Substitutions in a minibinder against a DUF3601 protein

The target is a DUF3601 domain-containing protein from Gammaproteobacteria.

Target sequence: MNDWLDKQDREYRHLKAGQSYRVARAFRDYDGQCHEEGETFEFLGANFVPYHDGLSLFVRREGHEEQIRLQLHPEEQQDIIEQLGAYLSPLS

Starting binder sequence: ESERRREERRRFLEILLRMYEMHRRGLVRITRRNIEEMLEMFREEHPDAFTEEEYREIREALLALA

Here is the predicted structure of the unmutated complex.
């Protein structure tokens, strides 16, 4: 059971829970993982943690639930979040 | 000790100011959930920064603005 998903925002910017997206522009997340163009996932929800300036995007990819973690600092991933539609496109 | 508490309170204010700045930029929404999570995390790390009553008053004030 995904009880923590019940406590997530089901919409974030243009992302809606249950819908699928494609990486349209490659980027590196806060954990250092690269997300290449063409990678796809289902969006499950988002959580913003003010104490850490952290944004987690919860996704399902190839049957596995994962997090894409981003930091909202200019020297980190703030630019990615500001231009999120350029990085993540709807599949349909 | 009282210098530590003043520094901890200053850090709390800095967290709030950053949170509202990001909100003003449209990057995050300020919700009951994330206010409560922030307060819980701060209180766990800095239990003596504010008294129990002050924490309650701060929580009520922040939730009233959300």

All structures and outcomes here come from computational prediction, so real binding may differ.

The first mutant makes the loop substitution V28→I in the starting design, which serves as the reference until a mutant outperforms it. That design has no reliable placement on the target, so V28 has no assignable contacts. Which way does affinity shift? Neither way: it is predicted to stay about the same. The slightly larger side chain leaves the binder's position unresolved, and the reference stands.

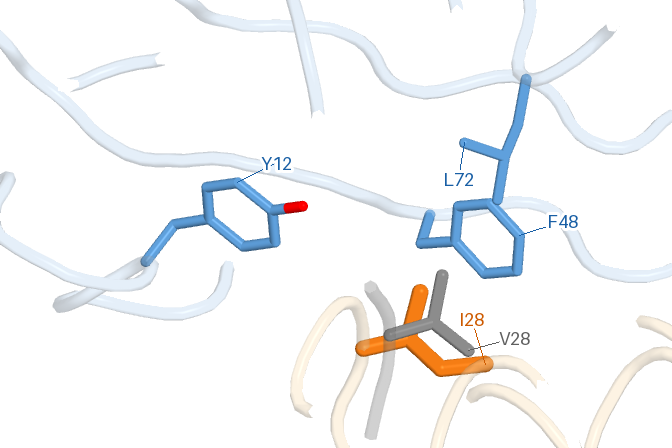
V28→I near target Y12, F48 and L72, with the old side chain in gray, the new one in orange and target residues in blue. Here and below, any dashes link polar atoms that lie close in one sampled model; only those that persist from model to model count as bonds in the text.

F42→M replaces an aromatic ring in the binder's second helix, also without defined partners, with a flexible chain. How is the thermodynamic favourability of binding affected? It is predicted to go down, and F42 stays. Neither version docks reliably, so contacts cannot explain the difference.

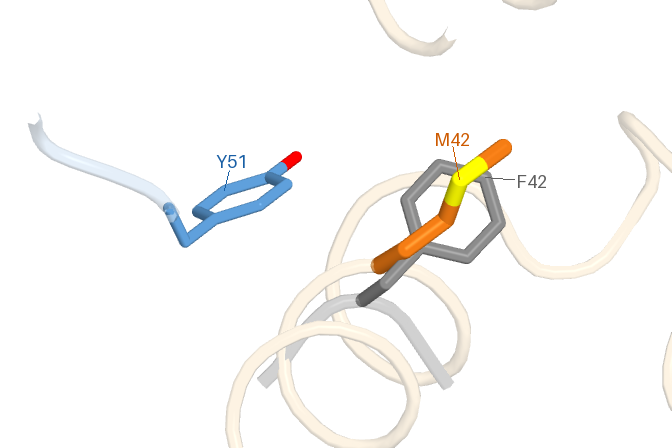
F42→M beside target Y51.

R29→Y changes a binder loop arginine whose contacts are likewise uncertain. True or false: this costs the binder some of its binding? False; predicted binding is roughly retained. The tyrosine lies against target Y12 and hydrogen bonds to the backbone of target R13, but these contacts bring no clear advantage, and it is not adopted.

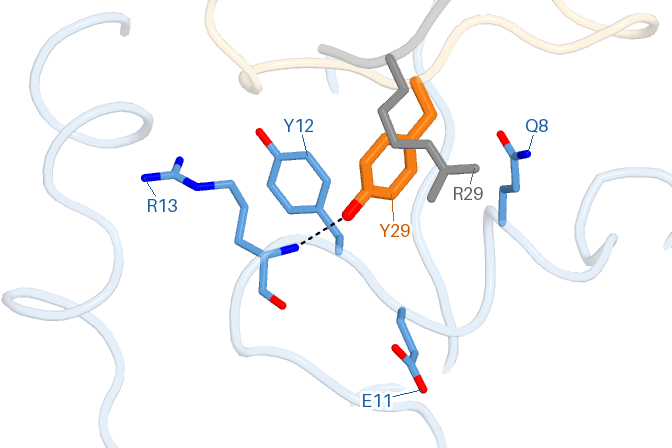
R29→Y with target Q8, E11, Y12 and R13.

M22→Y puts an aromatic ring in the first helix, in place of a methionine with no established contacts. What happens to complex formation? It is predicted to be strongly favoured, and this mutant becomes the reference. The binder now takes a defined position, with Y22 nestled against target F48, D53 and L72 and hydrogen bonded to D53. Tyrosine probably suits this mixed patch because it offers a ring to the two hydrophobic residues and a hydroxyl to the acidic one.

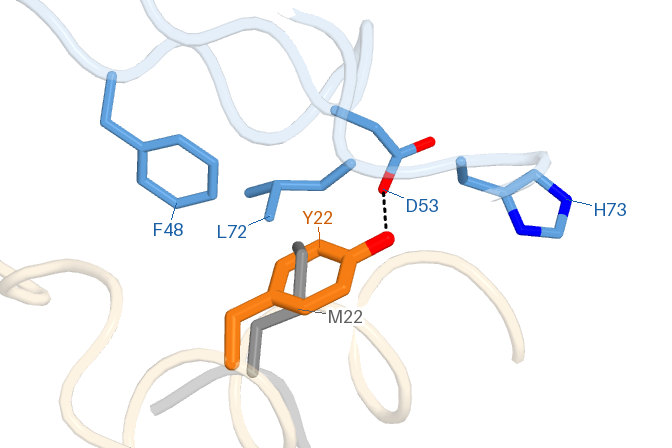
M22→Y among target F48, D53, L72 and H73.

Y22→K exchanges that tyrosine, which touches target F48, D53 and L72, for a positive charge. Does this strengthen or weaken binding? It is predicted to weaken it greatly, so Y22 stays. The lysine forms a salt bridge with target D53 and a hydrogen bond to the backbone of target L72, but misses F48. Binder R18 and M19 also lose their packing against target H73 and F48, respectively. Pairing with the acid apparently cannot make up for the missing ring.

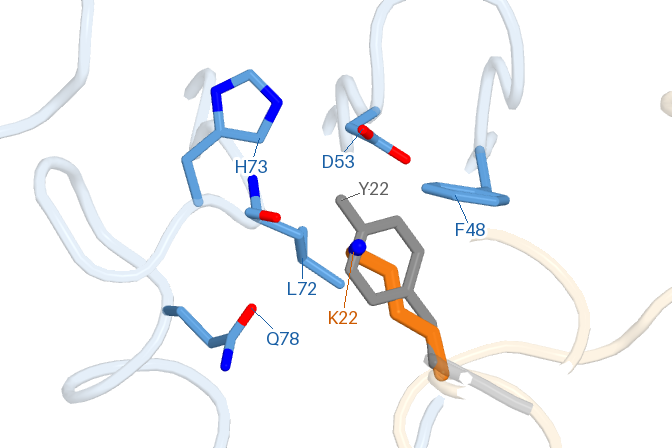
Y22→K with target F48, D53, L72, H73 and Q78.

Y22→M/M41→D replaces the same tyrosine along with a second-helix methionine that rests on target V49, Y51 and H52. Does the binder attach better than before? No, it is predicted to attach far less well, and the pair is dropped. Its position on the target is again unresolved. The starting design also had M22 and docked unreliably, so losing tyrosine could be explanation enough, and the effect of D41 cannot be separated out.

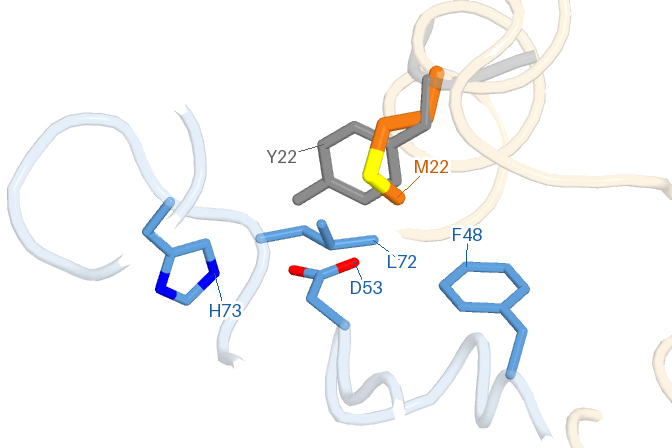
Y22→M with target F48, D53, L72 and H73.

A66→I enlarges the binder's C-terminal residue, which has no lasting contact with the target. In which direction does affinity move? It is expected to be essentially unchanged, and the reference stands. Binder N34 gains a hydrogen bond to the backbone of target F48, but the isoleucine itself finds no partner, which probably explains its lack of effect.

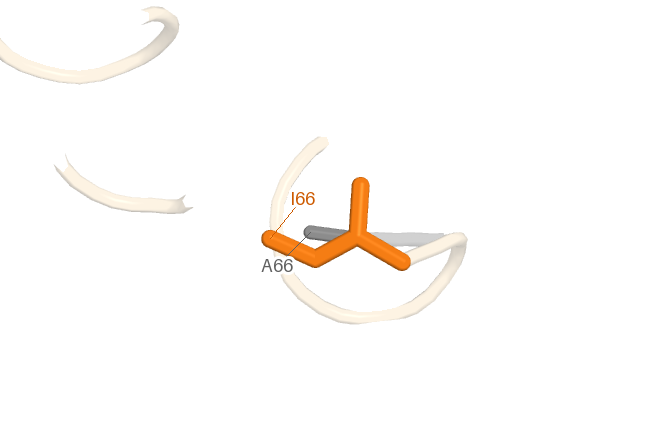
A66→I, with no target residue near enough to be shown.

F42→G removes the side chain that, in the reference, leans on target Y51. What does this do to the favourability of binding? It falls sharply in the prediction, and F42 is retained. Glycine only grazes Y51, although binder F12 now packs against that tyrosine and binder H46 hydrogen bonds to it. The likely cost is the lost contact between rings, and glycine may also loosen the second helix.

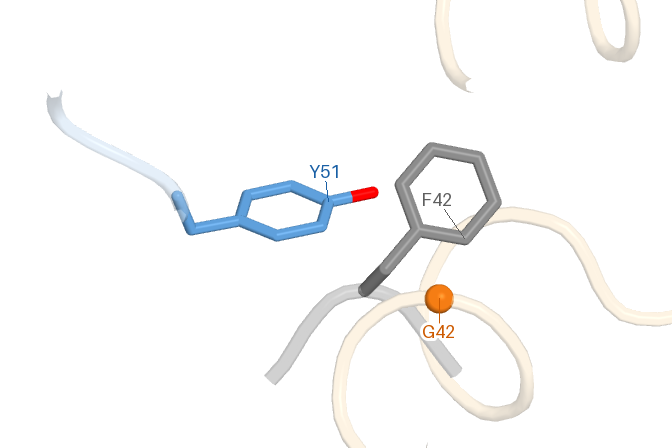
F42→G next to target Y51.

R11→E reverses the charge of a first-helix residue with no persistent target contact in the reference. True or false: some binding is lost? True, predicted binding weakens, and R11 stays. The glutamate has no persistent contact either, so contacts do not account for the result. One possibility is that extra negative charge is unwelcome near a target surface with several acidic residues.

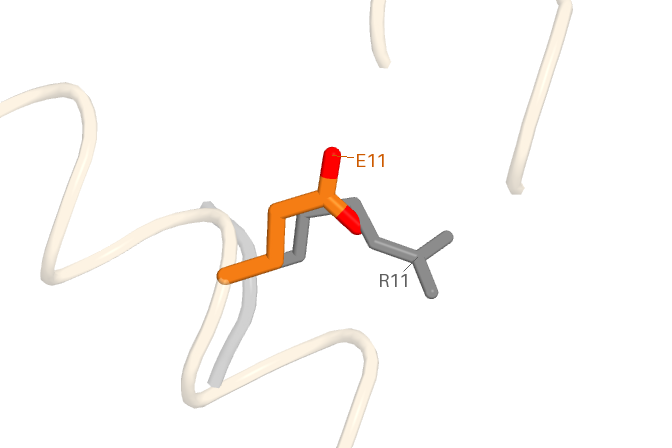
R11→E, with no target residue close enough to appear.

R33→F/F42→V alters two positions in the second helix. R33 forms a salt bridge with target D9, lies along target K7 and hydrogen bonds to both the K7 backbone and target N47, while F42 rests on target Y51. How does complex formation respond? It is predicted to be strongly disfavoured, and neither substitution is kept. F33 still touches K7 but makes none of the polar links. V42 still reaches Y51, to which binder H46 now hydrogen bonds, and binder M19 leaves target F48. The lost polar network, the smaller side chain at 42, or both could be responsible.

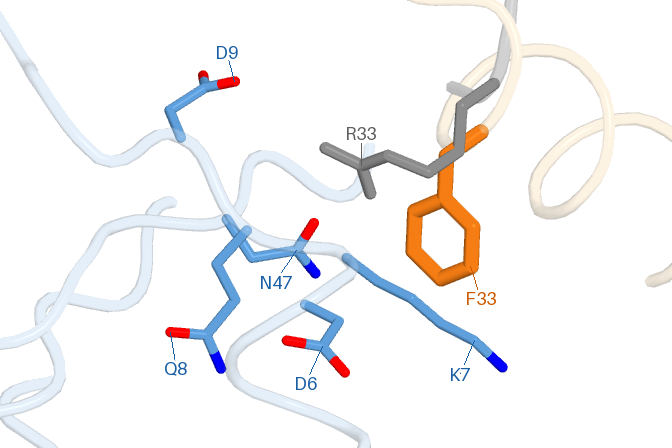
R33→F with target D6, K7, Q8, D9 and N47.

N34→D/M38→V changes two second-helix residues that both touch target P50, with M38 also reaching target Y51. Is binding strengthened or weakened? Neither; predicted binding stays about level, so the reference holds. Both new residues keep P50, though valine falls short of Y51, and binder I30 gains a contact with target F48 as binder M19 loses one. Continued coverage of the proline may be why this pair is tolerated.

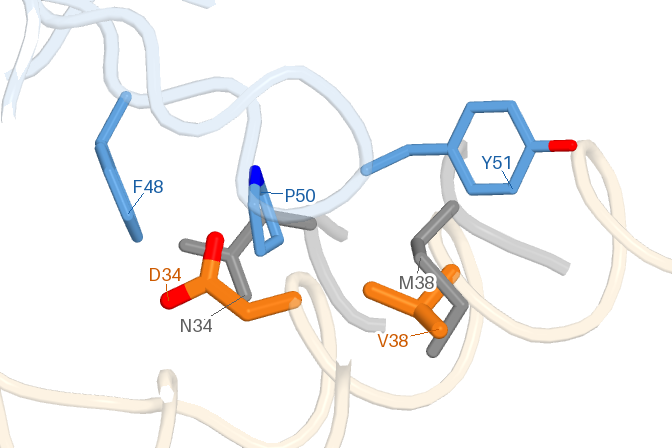
N34→D/M38→V near target F48, P50 and Y51.

R18→S shortens a first-helix arginine that forms a salt bridge with target D53 and lies against target H73. Does the binder now attach better? No, its modelled attachment is much poorer, and R18 stays. Serine scarcely reaches D53, and binder Y22 loses its own hydrogen bond to that aspartate. The arginine therefore seems to do two jobs, pairing with the target's charge and helping to hold it where the tyrosine can use it.

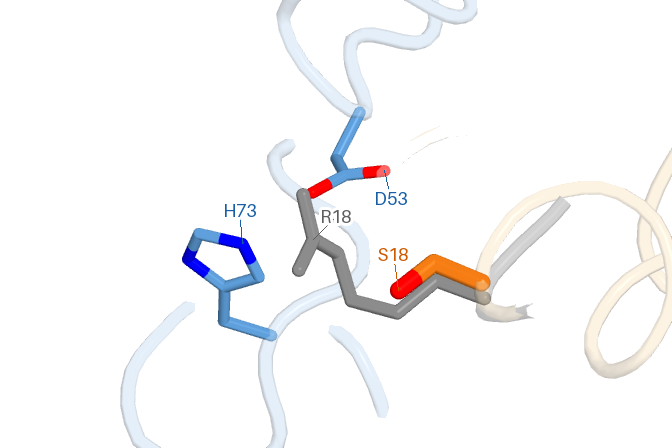
R18→S beside target D53 and H73.

M19→I/R29→H replaces a first-helix methionine lying on target F48 and P50, and a loop arginine that only brushes target D9 and F48. Does affinity shift up or down? Neither, by prediction, and the pair is not carried forward. I19 keeps only P50, while binder I30 picks up F48. H29 touches target D9 and Y12 and hydrogen bonds to D9, but binder R33 gives up its links to target D9 and N47 and bonds to the backbone of target D6. These gains and losses may roughly cancel.

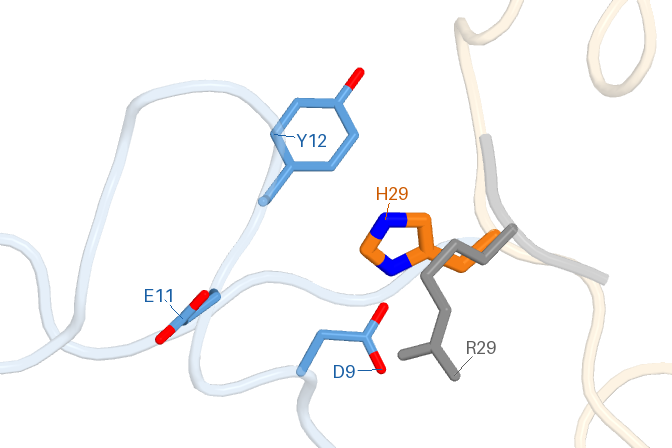
R29→H with target D9, E11 and Y12.

M19→A trims the same methionine, in contact with target F48 and P50, to a methyl group. What is the outcome for complex formation? It is predicted to be favoured, and this mutant becomes the reference, carrying both A19 and Y22. Alanine keeps F48 and lets go of P50, so no new contact explains the gain. A small residue that favours helices may let the first helix settle more comfortably against the target.

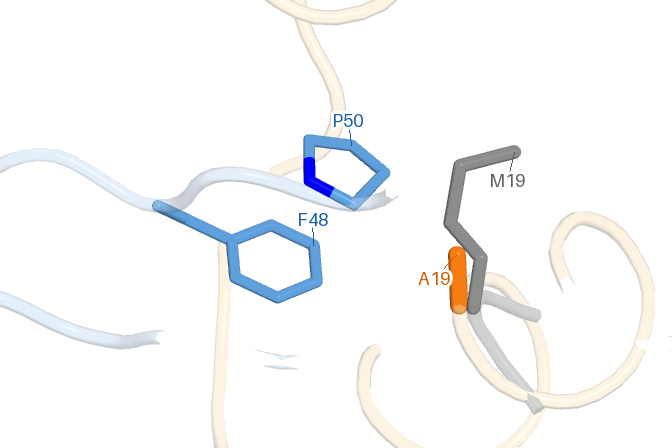
M19→A beside target F48 and P50.

L27→R puts a charge in the binder's loop, where leucine sits against target I81 and E82 and hydrogen bonds through its backbone to target Y12. True or false: this costs binding? True, and the predicted loss is large, so L27 stays. Arginine keeps the backbone bond, touches target Q78 and forms a salt bridge with E82, but leaves I81. Binder R25 loses its own bridge to E82, and binder R11, which engages target Y51 in this reference, disengages. The new charge seems merely to take over an existing pairing while sacrificing a hydrophobic contact.

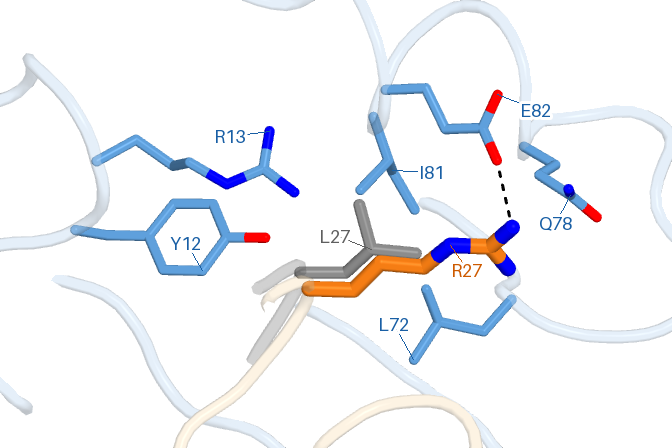
L27→R among target Y12, R13, L72, Q78, I81 and E82.

F42→L swaps the ring that rests on target Y51 for a branched aliphatic side chain. Is binding made stronger or weaker? It is predicted to be weaker, and the reference keeps F42. Leucine makes only glancing contact with Y51, binder R11 loses its hold on that tyrosine, and binder A19 parts from target F48. Together with the methionine, glycine and valine mutants, this suggests that hydrophobicity alone is insufficient and that the ring's reach and flat face matter.

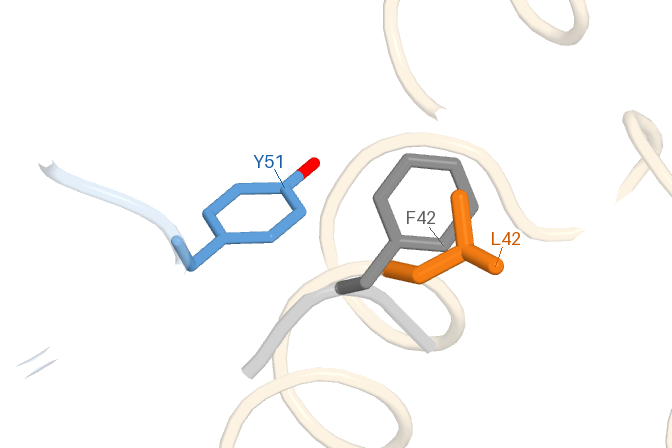
F42→L next to target Y51.

E1→M/E45→D changes the binder's N-terminal residue, which has no stable target contact, and shortens a second-helix glutamate that touches and hydrogen bonds to target Y51. Does the binder attach better afterwards? Yes, it is predicted to, and this mutant becomes the reference. D45 keeps both interactions with Y51, and M1 has no stable partner, so the contacts leave the gain unexplained. A shorter acid might hold the tyrosine with less flexibility, or removing a negative charge might help, but neither substitution can be credited alone.

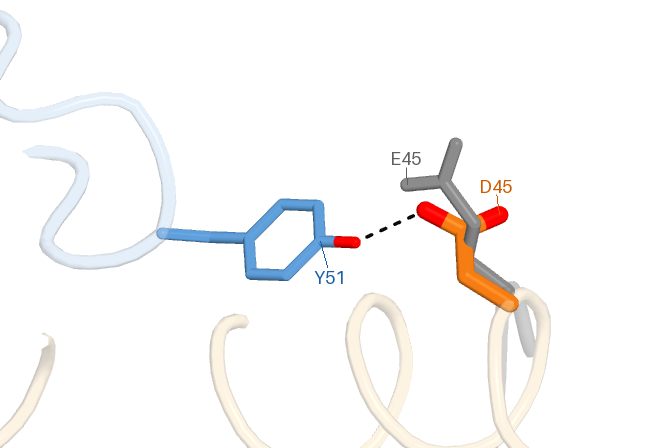
E45→D beside target Y51.

H23→Y/M41→E changes a first-helix histidine with no regular target partner and the methionine spanning target V49, Y51 and H52. How does the thermodynamic favourability of binding change? It is computed to go down, and the pair is set aside. Y23 finds no partner either. E41 keeps Y51 and H52 and adds a hydrogen bond to H52 but loses V49, while binder L27 gains target L72. A charge on this partly hydrophobic patch is a plausible cause, consistent with the mutant containing D41, though neither acid is tested alone.

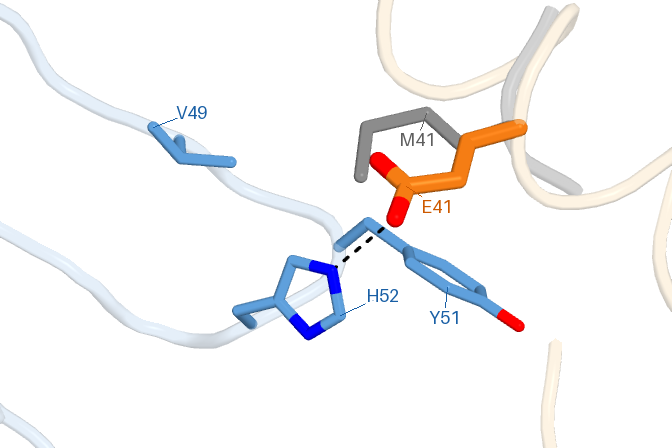
M41→E with target V49, Y51 and H52.

M38→A/A66→I shrinks the methionine lying across target P50 and Y51 and enlarges the C-terminal alanine, which has no lasting target contact. Which way does affinity go? Downward, according to the prediction, and the reference stands. A38 hardly reaches either target residue. Binder Y22 loses its packing against target D53, and new contacts from binder F12, Y22 and N34 to target Y51, L72 and F48, respectively, apparently do not compensate. Since A66→I alone makes little difference in an earlier reference, lost bulk at 38 is the likelier cause. Valine, tolerated there alongside D34, still covers P50.

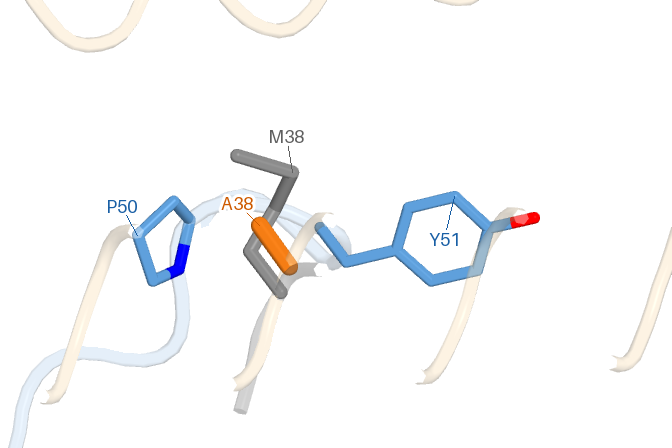
M38→A near target P50 and Y51.

The best design overall carries E1→M/M19→A/M22→Y/E45→D. It has a confidently modelled interface and is predicted to bind far better than the starting design.

Final binder sequence: MSERRREERRRFLEILLRAYEYHRRGLVRITRRNIEEMLEMFREDHPDAFTEEEYREIREALLALA

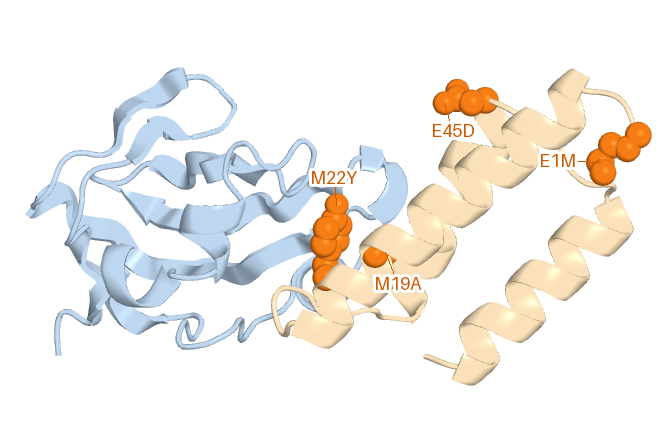
The whole final complex, with the target in pale blue, the binder in pale orange and the side chains that differ from the start as orange spheres.

Against this target, the predictions favour a binder that covers the target's stretch from F48 to D53 with aromatic and hydrophobic side chains, backed by well-placed polar groups. The clearest preference is for tyrosine at binder position 22, which meets target F48 and L72 while hydrogen bonding to D53. Beside it, they favour arginine at 18 to pair with D53 and a small alanine at 19 against F48. Around target P50 and Y51, they favour phenylalanine at binder position 42 and, less certainly, a hydrophobic residue larger than alanine at 38 and methionine at 41. Binder R11 and D45 add hydrogen bonds to Y51, though D45 is favoured only as tested, together with M1.

Beyond that stretch, the favoured design keeps binder L27 against target I81, binder R25 paired with target E82, and binder R33 hydrogen bonded to target K7 and N47. Binder position 29 appears more forgiving. The predictions argue against removing the rings at 22 and 42, cutting R18 down to serine, reversing the charge at 11, and placing charges at 27 or probably 41. A new salt bridge or hydrogen bond does not appear to repay the hydrophobic contact it displaces at 22, 27 or 41.